Nanobody variants against a periplasmic or secreted lipoprotein

A methionine near the end of the target chain is the landmark of this site, with side chains from the nanobody's CDR1, CDR3 and framework gathered around it. The target is a periplasmic or secreted lipoprotein, and the sequence shown may be one domain of it.

Target sequence: MPRLPPVSGQDLVRALKRLGFHEISQRGSHVKLRNGDTLCIVPLHRDLKKGTMAGILRQAKLSSEDVLKALMQ

Starting nanobody: DVQLVESGGGLVQPGGSLRLSCAASGFTVSSSLDGWFRQAPGKEREFIGAILGGDGSTHYEVSEKGRFTISRDNSKNTLYLQMNSLRPEDTAVYYCAARVYVGDHRSETYWGQGTLVTVSS

The predicted pose of the binder on its target:
């Protein structure tokens, strides 16, 4: 049961920005983003694994549906 | 070249049904994330729903409450939007969109030109 399509780190950062996050720093291949009190860290991998994606969404307090909508825009 | 062409719009009475088609070329709909949006006069473009390339799972904006159904026909590389129980507030230009890989794990969203649906007595 796929819940999200394949997503690169760059695509996910773009989607998170559409959802109100902004970049606050980058260290190597990892970007830290903030929306209010919520922080998440996105690795800029070309193909985020499902477990990594799930962790990022948990950090960001977002559902897969939230991200799906943002990816389309 | 990626191209999306919507068709099937027109005038329909309240309570009626209409099926929109979105013919795709330059990519395979079974391997992309595809969706439908609409834009009513004076309003922002609004998400209706999407269909995933792999297993064809569909996701809908909650406000649509089961009146709209997205499907695809892989043999025709075409997406569909079935709209039932139409209301005047469904009047809008309807767009299909596709998130297509354009490079090494990069994607872009492509849009059709839209098809007008008018719901009126």
């Amino acid at each position: 049961m796929p819940r999200l399509p394949p997503v690169s780190g760059q695509d996910l950062v773009r989607a998170l920005k559409r959802l109100g996050f902004h970049e606050i720093s980058q260290r190597g291949s990892h970007v830290k983003l903030r929306n209010g009190d919520t922080l998440c860290i996105v690795p800029l991998h070309r193909d985020l694994k499902k477990g990594t994606m799930a962790g990022i969404l948990r950090q960001a307090k977002l559902s897969s549906e939230d991200v799906l909508k943002a990816l389309m825009q | 070249d990626v191209q999306l062409v919507e068709s099937g719009g027109g005038l329909v009475q309240p309570g009626g049904s209409l099926r929109l088609s979105c013919a795709a070329s330059g990519f395979t709909v079974s391997s992309s994330l595809d969706g439908w949006f609409r834009q009513a006069p004076g309003k922002e473009r609004e998400f209706i729903g999407a269909i995933l390339g792999g297993d064809g799972s569909t996701h809908y904006e909650v406000s649509e409450k089961g009146r709209f159904t997205i499907s695809r026909d892989n043999s025709k590389n075409t997406l569909y939007l079935q709209m039932n129980s139409l209301r005047p507030e469904d009047t809008a230009v309807y767009y299909c969109a596709a998130r297509v890989y354009v490079g090494d794990h990069r994607s872009e969203t492509y849009w059709g030109q839209g098809t007008l649906v008018t719901v009126s007595s």

The structures and binding outcomes here are all computer predictions, not measurements. Residues are numbered sequentially along each chain, without an antibody numbering scheme.

That methionine, Met72, belongs to a helical part of the target along with Glu65, Leu68, Lys69 and Leu71. The site also takes in a proline-rich loop from Pro2 to Ser8, the helical residues Gln10, Asp11 and Arg14, and a loop around Arg46. Each candidate makes one swap in the working design, meaning the best nanobody so far, which at first is the starting sequence.

1. What does A97K, at the base of CDR3, do to the starting design? Result: computed binding goes down. The binder's Ala97 only grazes the target's Met72, and with lysine there the nanobody cannot be placed reliably on the target. A long, charged side chain is probably a poor fit so close to a nonpolar methionine. Ala97 stays.

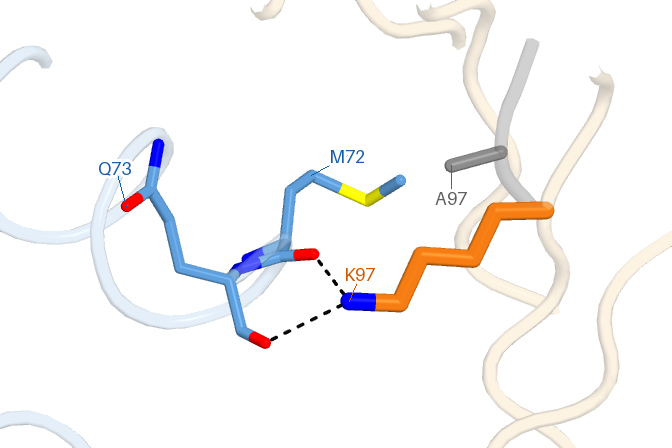
The A97K swap beside target Met72 and Gln73, with the old side chain in gray, the new one in orange and the target's residues in blue. The close-ups each come from a single predicted structure, whose polar contacts are dashed; the text goes by what most predictions agree on, which may be fewer bonds.

2. How does the design fare with D55N in CDR2? Result: this candidate goes down in computed binding and is set aside. The binder's Asp55 has no consistent partner on the target at this stage, and the asparagine variant has no dependable bound arrangement, so the contacts do not explain the loss. Asparagine is close to aspartate in size and shape, which suggests that the negative charge matters.

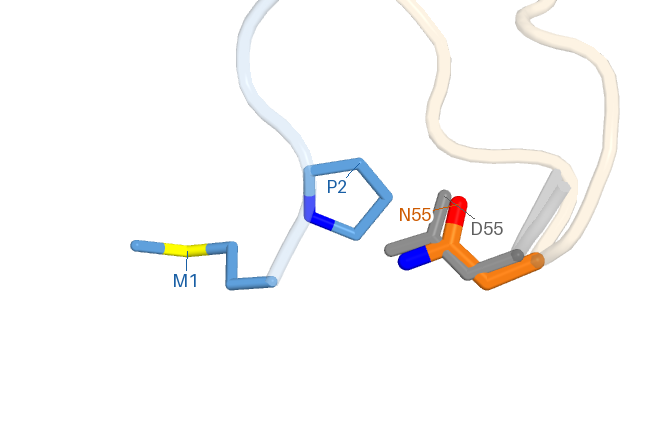
The D55N variant laid onto the earlier design's pose, with target Met1 and Pro2.

3. What follows from D34A in CDR1? Result: computed binding goes up. Aspartate and alanine at this binder position both just brush the target's Met72, and the new contacts appear elsewhere. The binder's His59 now rests against target Glu65, its Ser107 makes a backbone hydrogen bond to target Asp11, and its Glu108 forms a salt bridge with target Arg14. One reading is that a carboxylate is costly to shield from water beside a nonpolar patch, and that removing it lets the wider interface settle. D34A joins the working design.

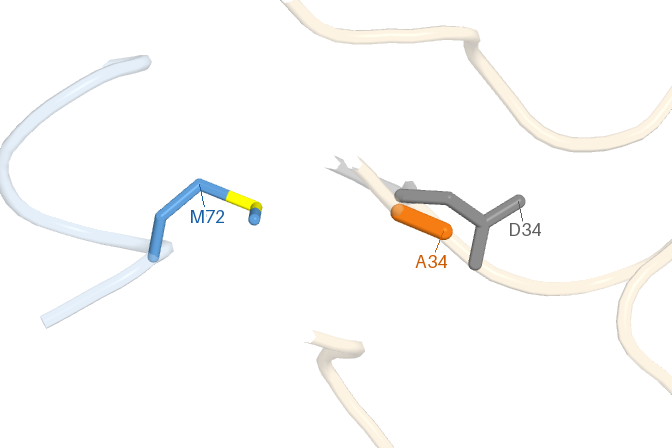
The D34A swap next to target Met72.

4. Does H59Y in CDR2 change the prediction? Result: computed binding holds about level. The binder's His59 lies against target Glu65 and Leu68, and tyrosine keeps those contacts while also reaching Pro2. Elsewhere, binder Phe37 picks up target Gln73, but the salt bridge from binder Glu108 to target Arg14 disappears. The gains and the loss may offset each other, and either ring seems acceptable here. The working design keeps His59.

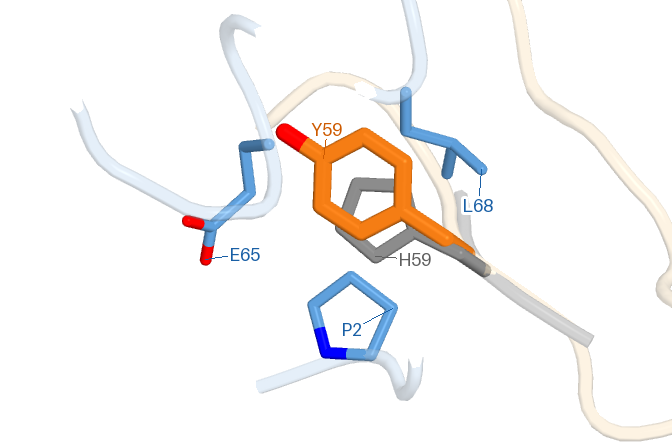
The H59Y swap with target Pro2, Glu65 and Leu68.

5. What happens with H105E in CDR3? Result: computed binding goes down sharply. The binder's His105 makes a backbone hydrogen bond to target Ser8 and leans on target Arg46, whereas the glutamate variant yields no trustworthy model of the complex. Glutamate might look like a natural partner for arginine, but the outcome suggests that the flat histidine ring supplies a fit that an opposite charge cannot replace. His105 is retained.

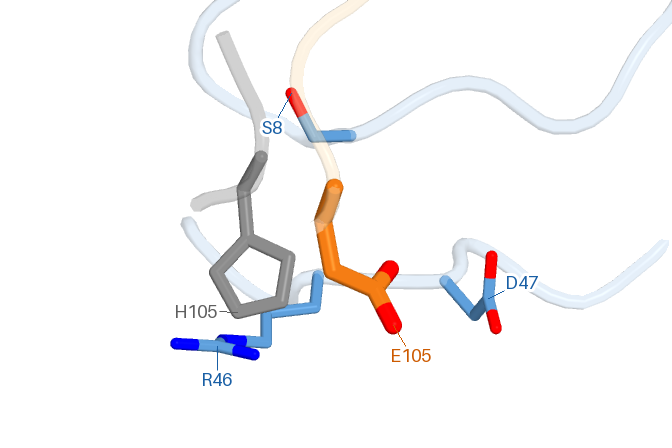
The H105E swap among target Ser8, Arg46 and Asp47.

6. Where does D55Q in CDR2 take computed binding? Result: a long way down. In the current working design, the binder's Asp55 forms a salt bridge with target Arg3. Glutamine is longer and neutral, and with it the nanobody's position on the target becomes uncertain. Loss of the charge pair is the likely cause, in keeping with the earlier drop for asparagine. The swap is not kept.

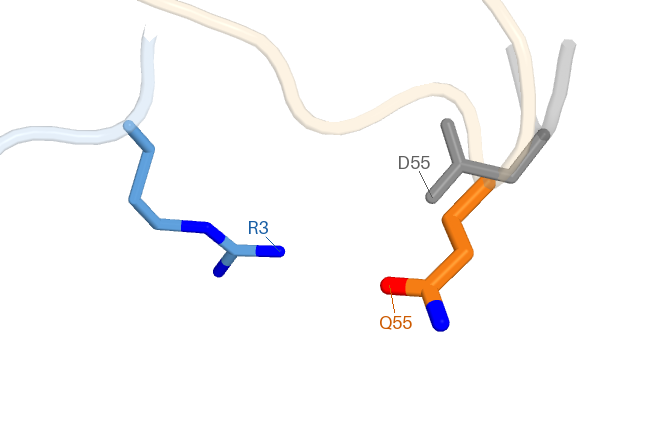
The D55Q swap near target Arg3.

7. What is the effect of L33W in CDR1? Result: the swap sends computed binding steeply down. The binder's Leu33 nestles against target Leu68 and Met72, a match of nonpolar side chains. No reliable placement emerges for the tryptophan variant. Tryptophan is hydrophobic too, but its rigid double ring is probably too large for the space beside this helix. Leu33 remains.

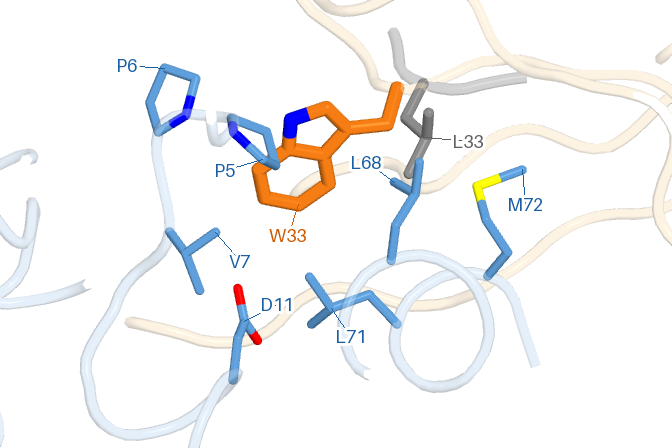
The L33W swap with target Pro5, Pro6, Val7, Asp11, Leu68, Leu71 and Met72.

8. How does L33G, at the same CDR1 position, compare with the working design? Result: computed binding again goes far down. Glycine removes the side chain that meets target Leu68 and Met72, and the model cannot settle on a bound arrangement. The swap may leave a gap and loosen the loop as well. Taken with the tryptophan result, this points to a need for a nonpolar side chain of medium size, and the binder keeps its leucine.

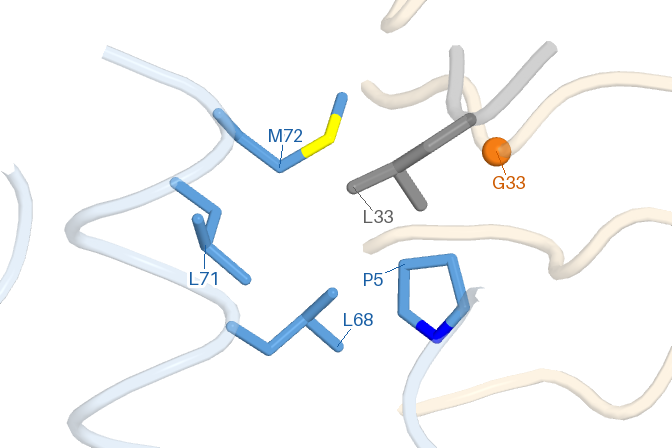
The L33G swap with target Pro5, Leu68, Leu71 and Met72.

9. What comes of D55G in CDR2? Result: there is a large step down in computed binding. Glycine has nothing with which to replace the salt bridge from binder Asp55 to target Arg3, and its complex is too uncertain for contacts to be read. Asparagine, glutamine and glycine differ in size and flexibility, yet all lack the charge and all do worse. That makes the carboxylate the likely essential feature, and Asp55 stays.

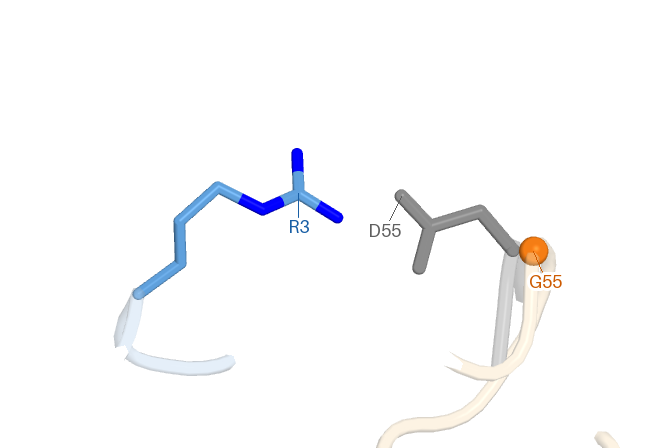
The D55G variant laid onto the earlier design's pose, with target Arg3.

10. How does the design respond to G53P in CDR2? Result: computed binding goes up by a wide margin. The binder's Gly53 makes no lasting contact with the target, while proline sits against target Pro5. The two rings offer each other nonpolar surface. Proline also restricts the backbone, so it may hold CDR2 in a shape that suits the target's loop, although this candidate cannot separate the two effects. The working design now carries D34A/G53P.

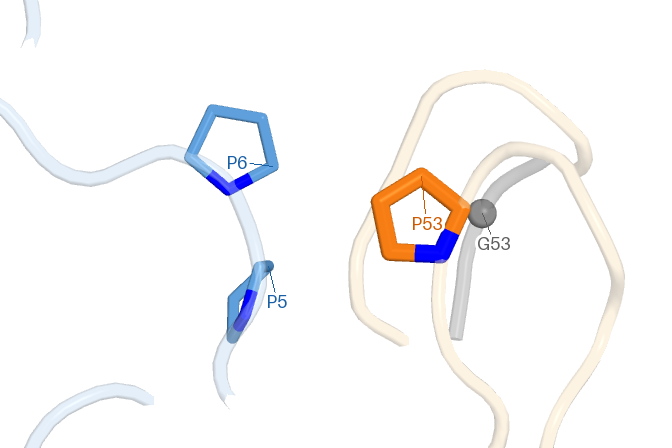
The G53P swap beside target Pro5 and Pro6.

11. What does A97W do at the base of CDR3? Result: it takes computed binding down heavily. The binder's Ala97 is still in only glancing contact with target Met72, and tryptophan leaves the nanobody without a convincing position on the target. Since both lysine and tryptophan do worse than alanine, lack of room is a more plausible shared cause than charge. The alanine is kept.

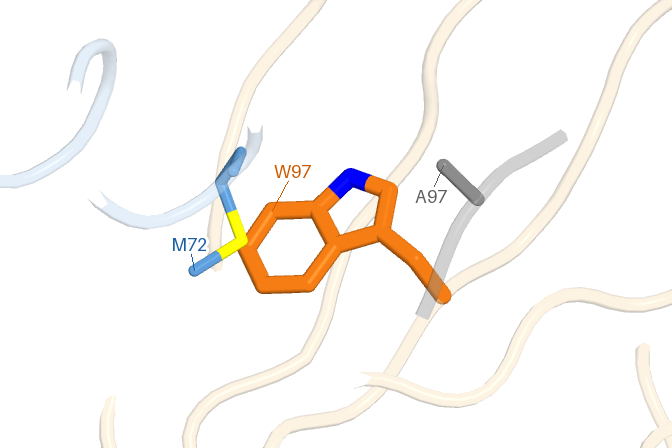
The A97W swap near target Met72.

12. Does A34M in CDR1 make a difference? Result: computed binding is essentially unchanged. Like the binder's Ala34, methionine only skims target Met72, so the extra length adds no substantial contact. With two nonpolar residues of different size doing about equally well, the earlier gain at this position probably comes from removing aspartate more than from making the side chain small. Ala34 is carried forward.

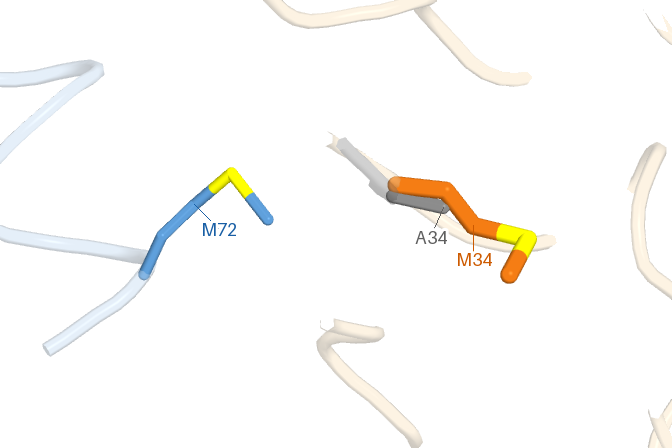
The A34M swap next to target Met72.

13. What happens when CDR3 takes T109V? Result: computed binding stays about where it is. The binder's Thr109 touches target Met72 and also hydrogen bonds to its backbone. Valine has nearly the same shape without the hydroxyl, so it keeps the packing and gives up the bond. That hydrogen bond appears to add little on balance, perhaps because water can satisfy the same groups. Thr109 stays in the working design.

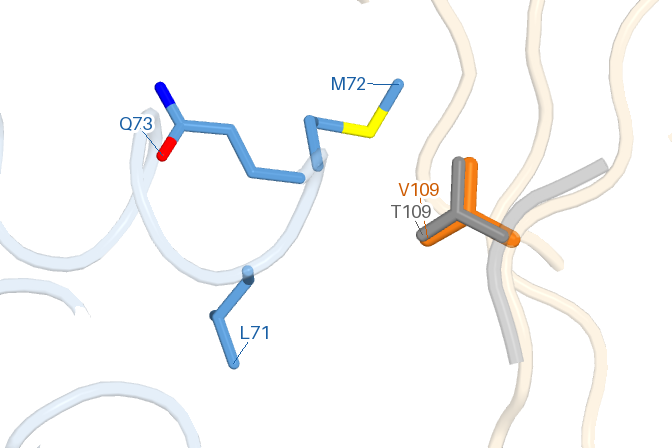
The T109V swap with target Leu71, Met72 and Gln73.

14. How does S57G in CDR2 turn out? Result: there is no clear movement in computed binding. The binder's Ser57 hydrogen bonds to target Arg3, and glycine has no regular contact with the target. The bond seems dispensable, in contrast to the salt bridge that binder Asp55 makes with the same arginine. Contacts to a single target residue can evidently differ greatly in worth. Ser57 is left in place.

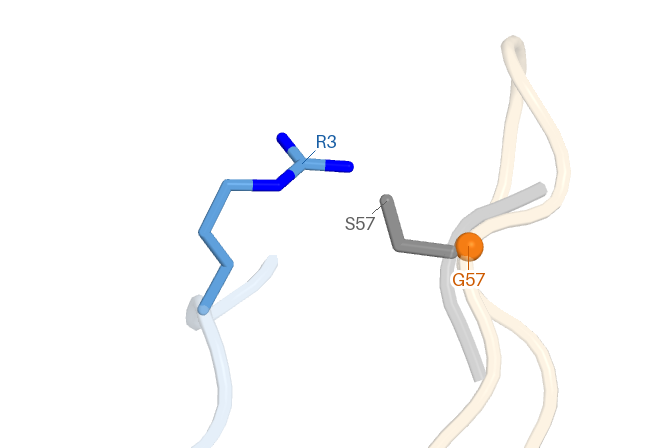
The S57G swap near target Arg3.

15. What is the outcome of Y101R in CDR3? Result: the candidate goes up in computed binding. The binder's Tyr101 hydrogen bonds to the backbone of target Pro6. Arginine loses that bond and lies near target Arg46, where like charges would ordinarily repel. A hydrogen bond from binder Ser107 to target Asp11 goes too, although the backbone bond between them persists. These contacts do not account for the gain. The working design becomes D34A/G53P/Y101R.

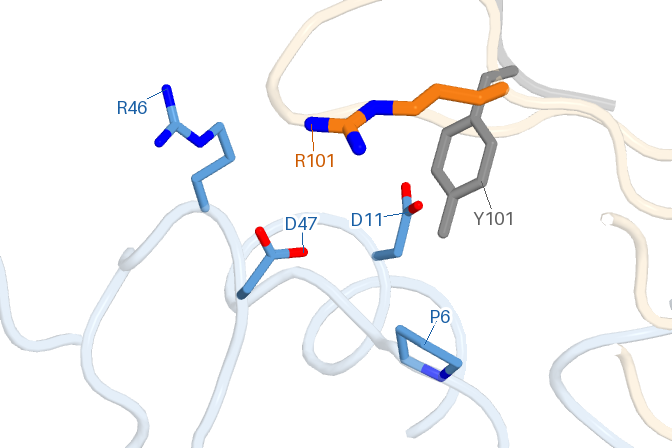
The Y101R swap with target Pro6, Asp11, Arg46 and Asp47.

16. How does the design fare with S107Y in CDR3? Result: computed binding goes down a great deal. The binder's Ser107 makes backbone hydrogen bonds to target Asp11 and Arg14, while tyrosine has only a faint contact with Asp11. Nearby, binder His105 loses its backbone bond to target Ser8 and its contact with target Gln10. Binder Asp104 gains a salt bridge with target Arg46, and binder Arg101 is no longer close to that arginine, but these changes do not make up the difference. The bulky ring probably pushes this stretch of CDR3 out of position. Ser107 is retained.

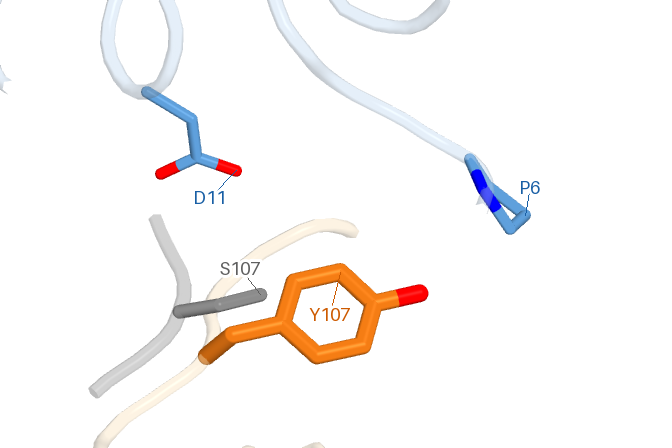
The S107Y swap with target Pro6 and Asp11.

The best design of the series is D34A/G53P/Y101R. Its computed binding is far above that of the starting nanobody, and its interface is modelled with confidence.

Final nanobody: DVQLVESGGGLVQPGGSLRLSCAASGFTVSSSLAGWFRQAPGKEREFIGAILPGDGSTHYEVSEKGRFTISRDNSKNTLYLQMNSLRPEDTAVYYCAARVRVGDHRSETYWGQGTLVTVSS

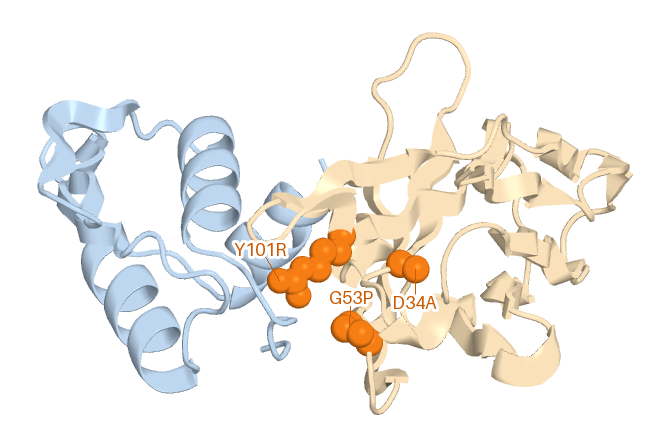
The whole final complex, with the target in pale blue, the binder in pale orange and the side chains changed by D34A/G53P/Y101R as orange spheres.

What does this target want from a binder? Around its Leu68 and Met72, the predictions favor nonpolar side chains of fitting size: leucine at binder position 33, alanine or methionine in preference to aspartate at 34, and a small alanine at 97. Along the target's proline-rich loop, they favor binder Pro53 against Pro5 and a negatively charged Asp55 opposite Arg3. In CDR3 they favor His105 and a compact Ser107, which make backbone hydrogen bonds to the target between Ser8 and Arg14. They also prefer arginine to tyrosine at binder position 101, for reasons the contacts leave open.

Other modelled contacts are present in both the starting and final designs, though no swap tests them. Binder Arg99 pairs with target Asp11 and also meets Pro6 and Leu71. From the binder's framework, Phe37 lies against target Met72, while Phe47 and Glu61 engage target Lys69.

The predictions tolerate H59Y, T109V and S57G, each tried alone. They count against large side chains at binder positions 97 and 107, tryptophan or glycine at 33, glutamate at 105, and removal of the negative charge at 55.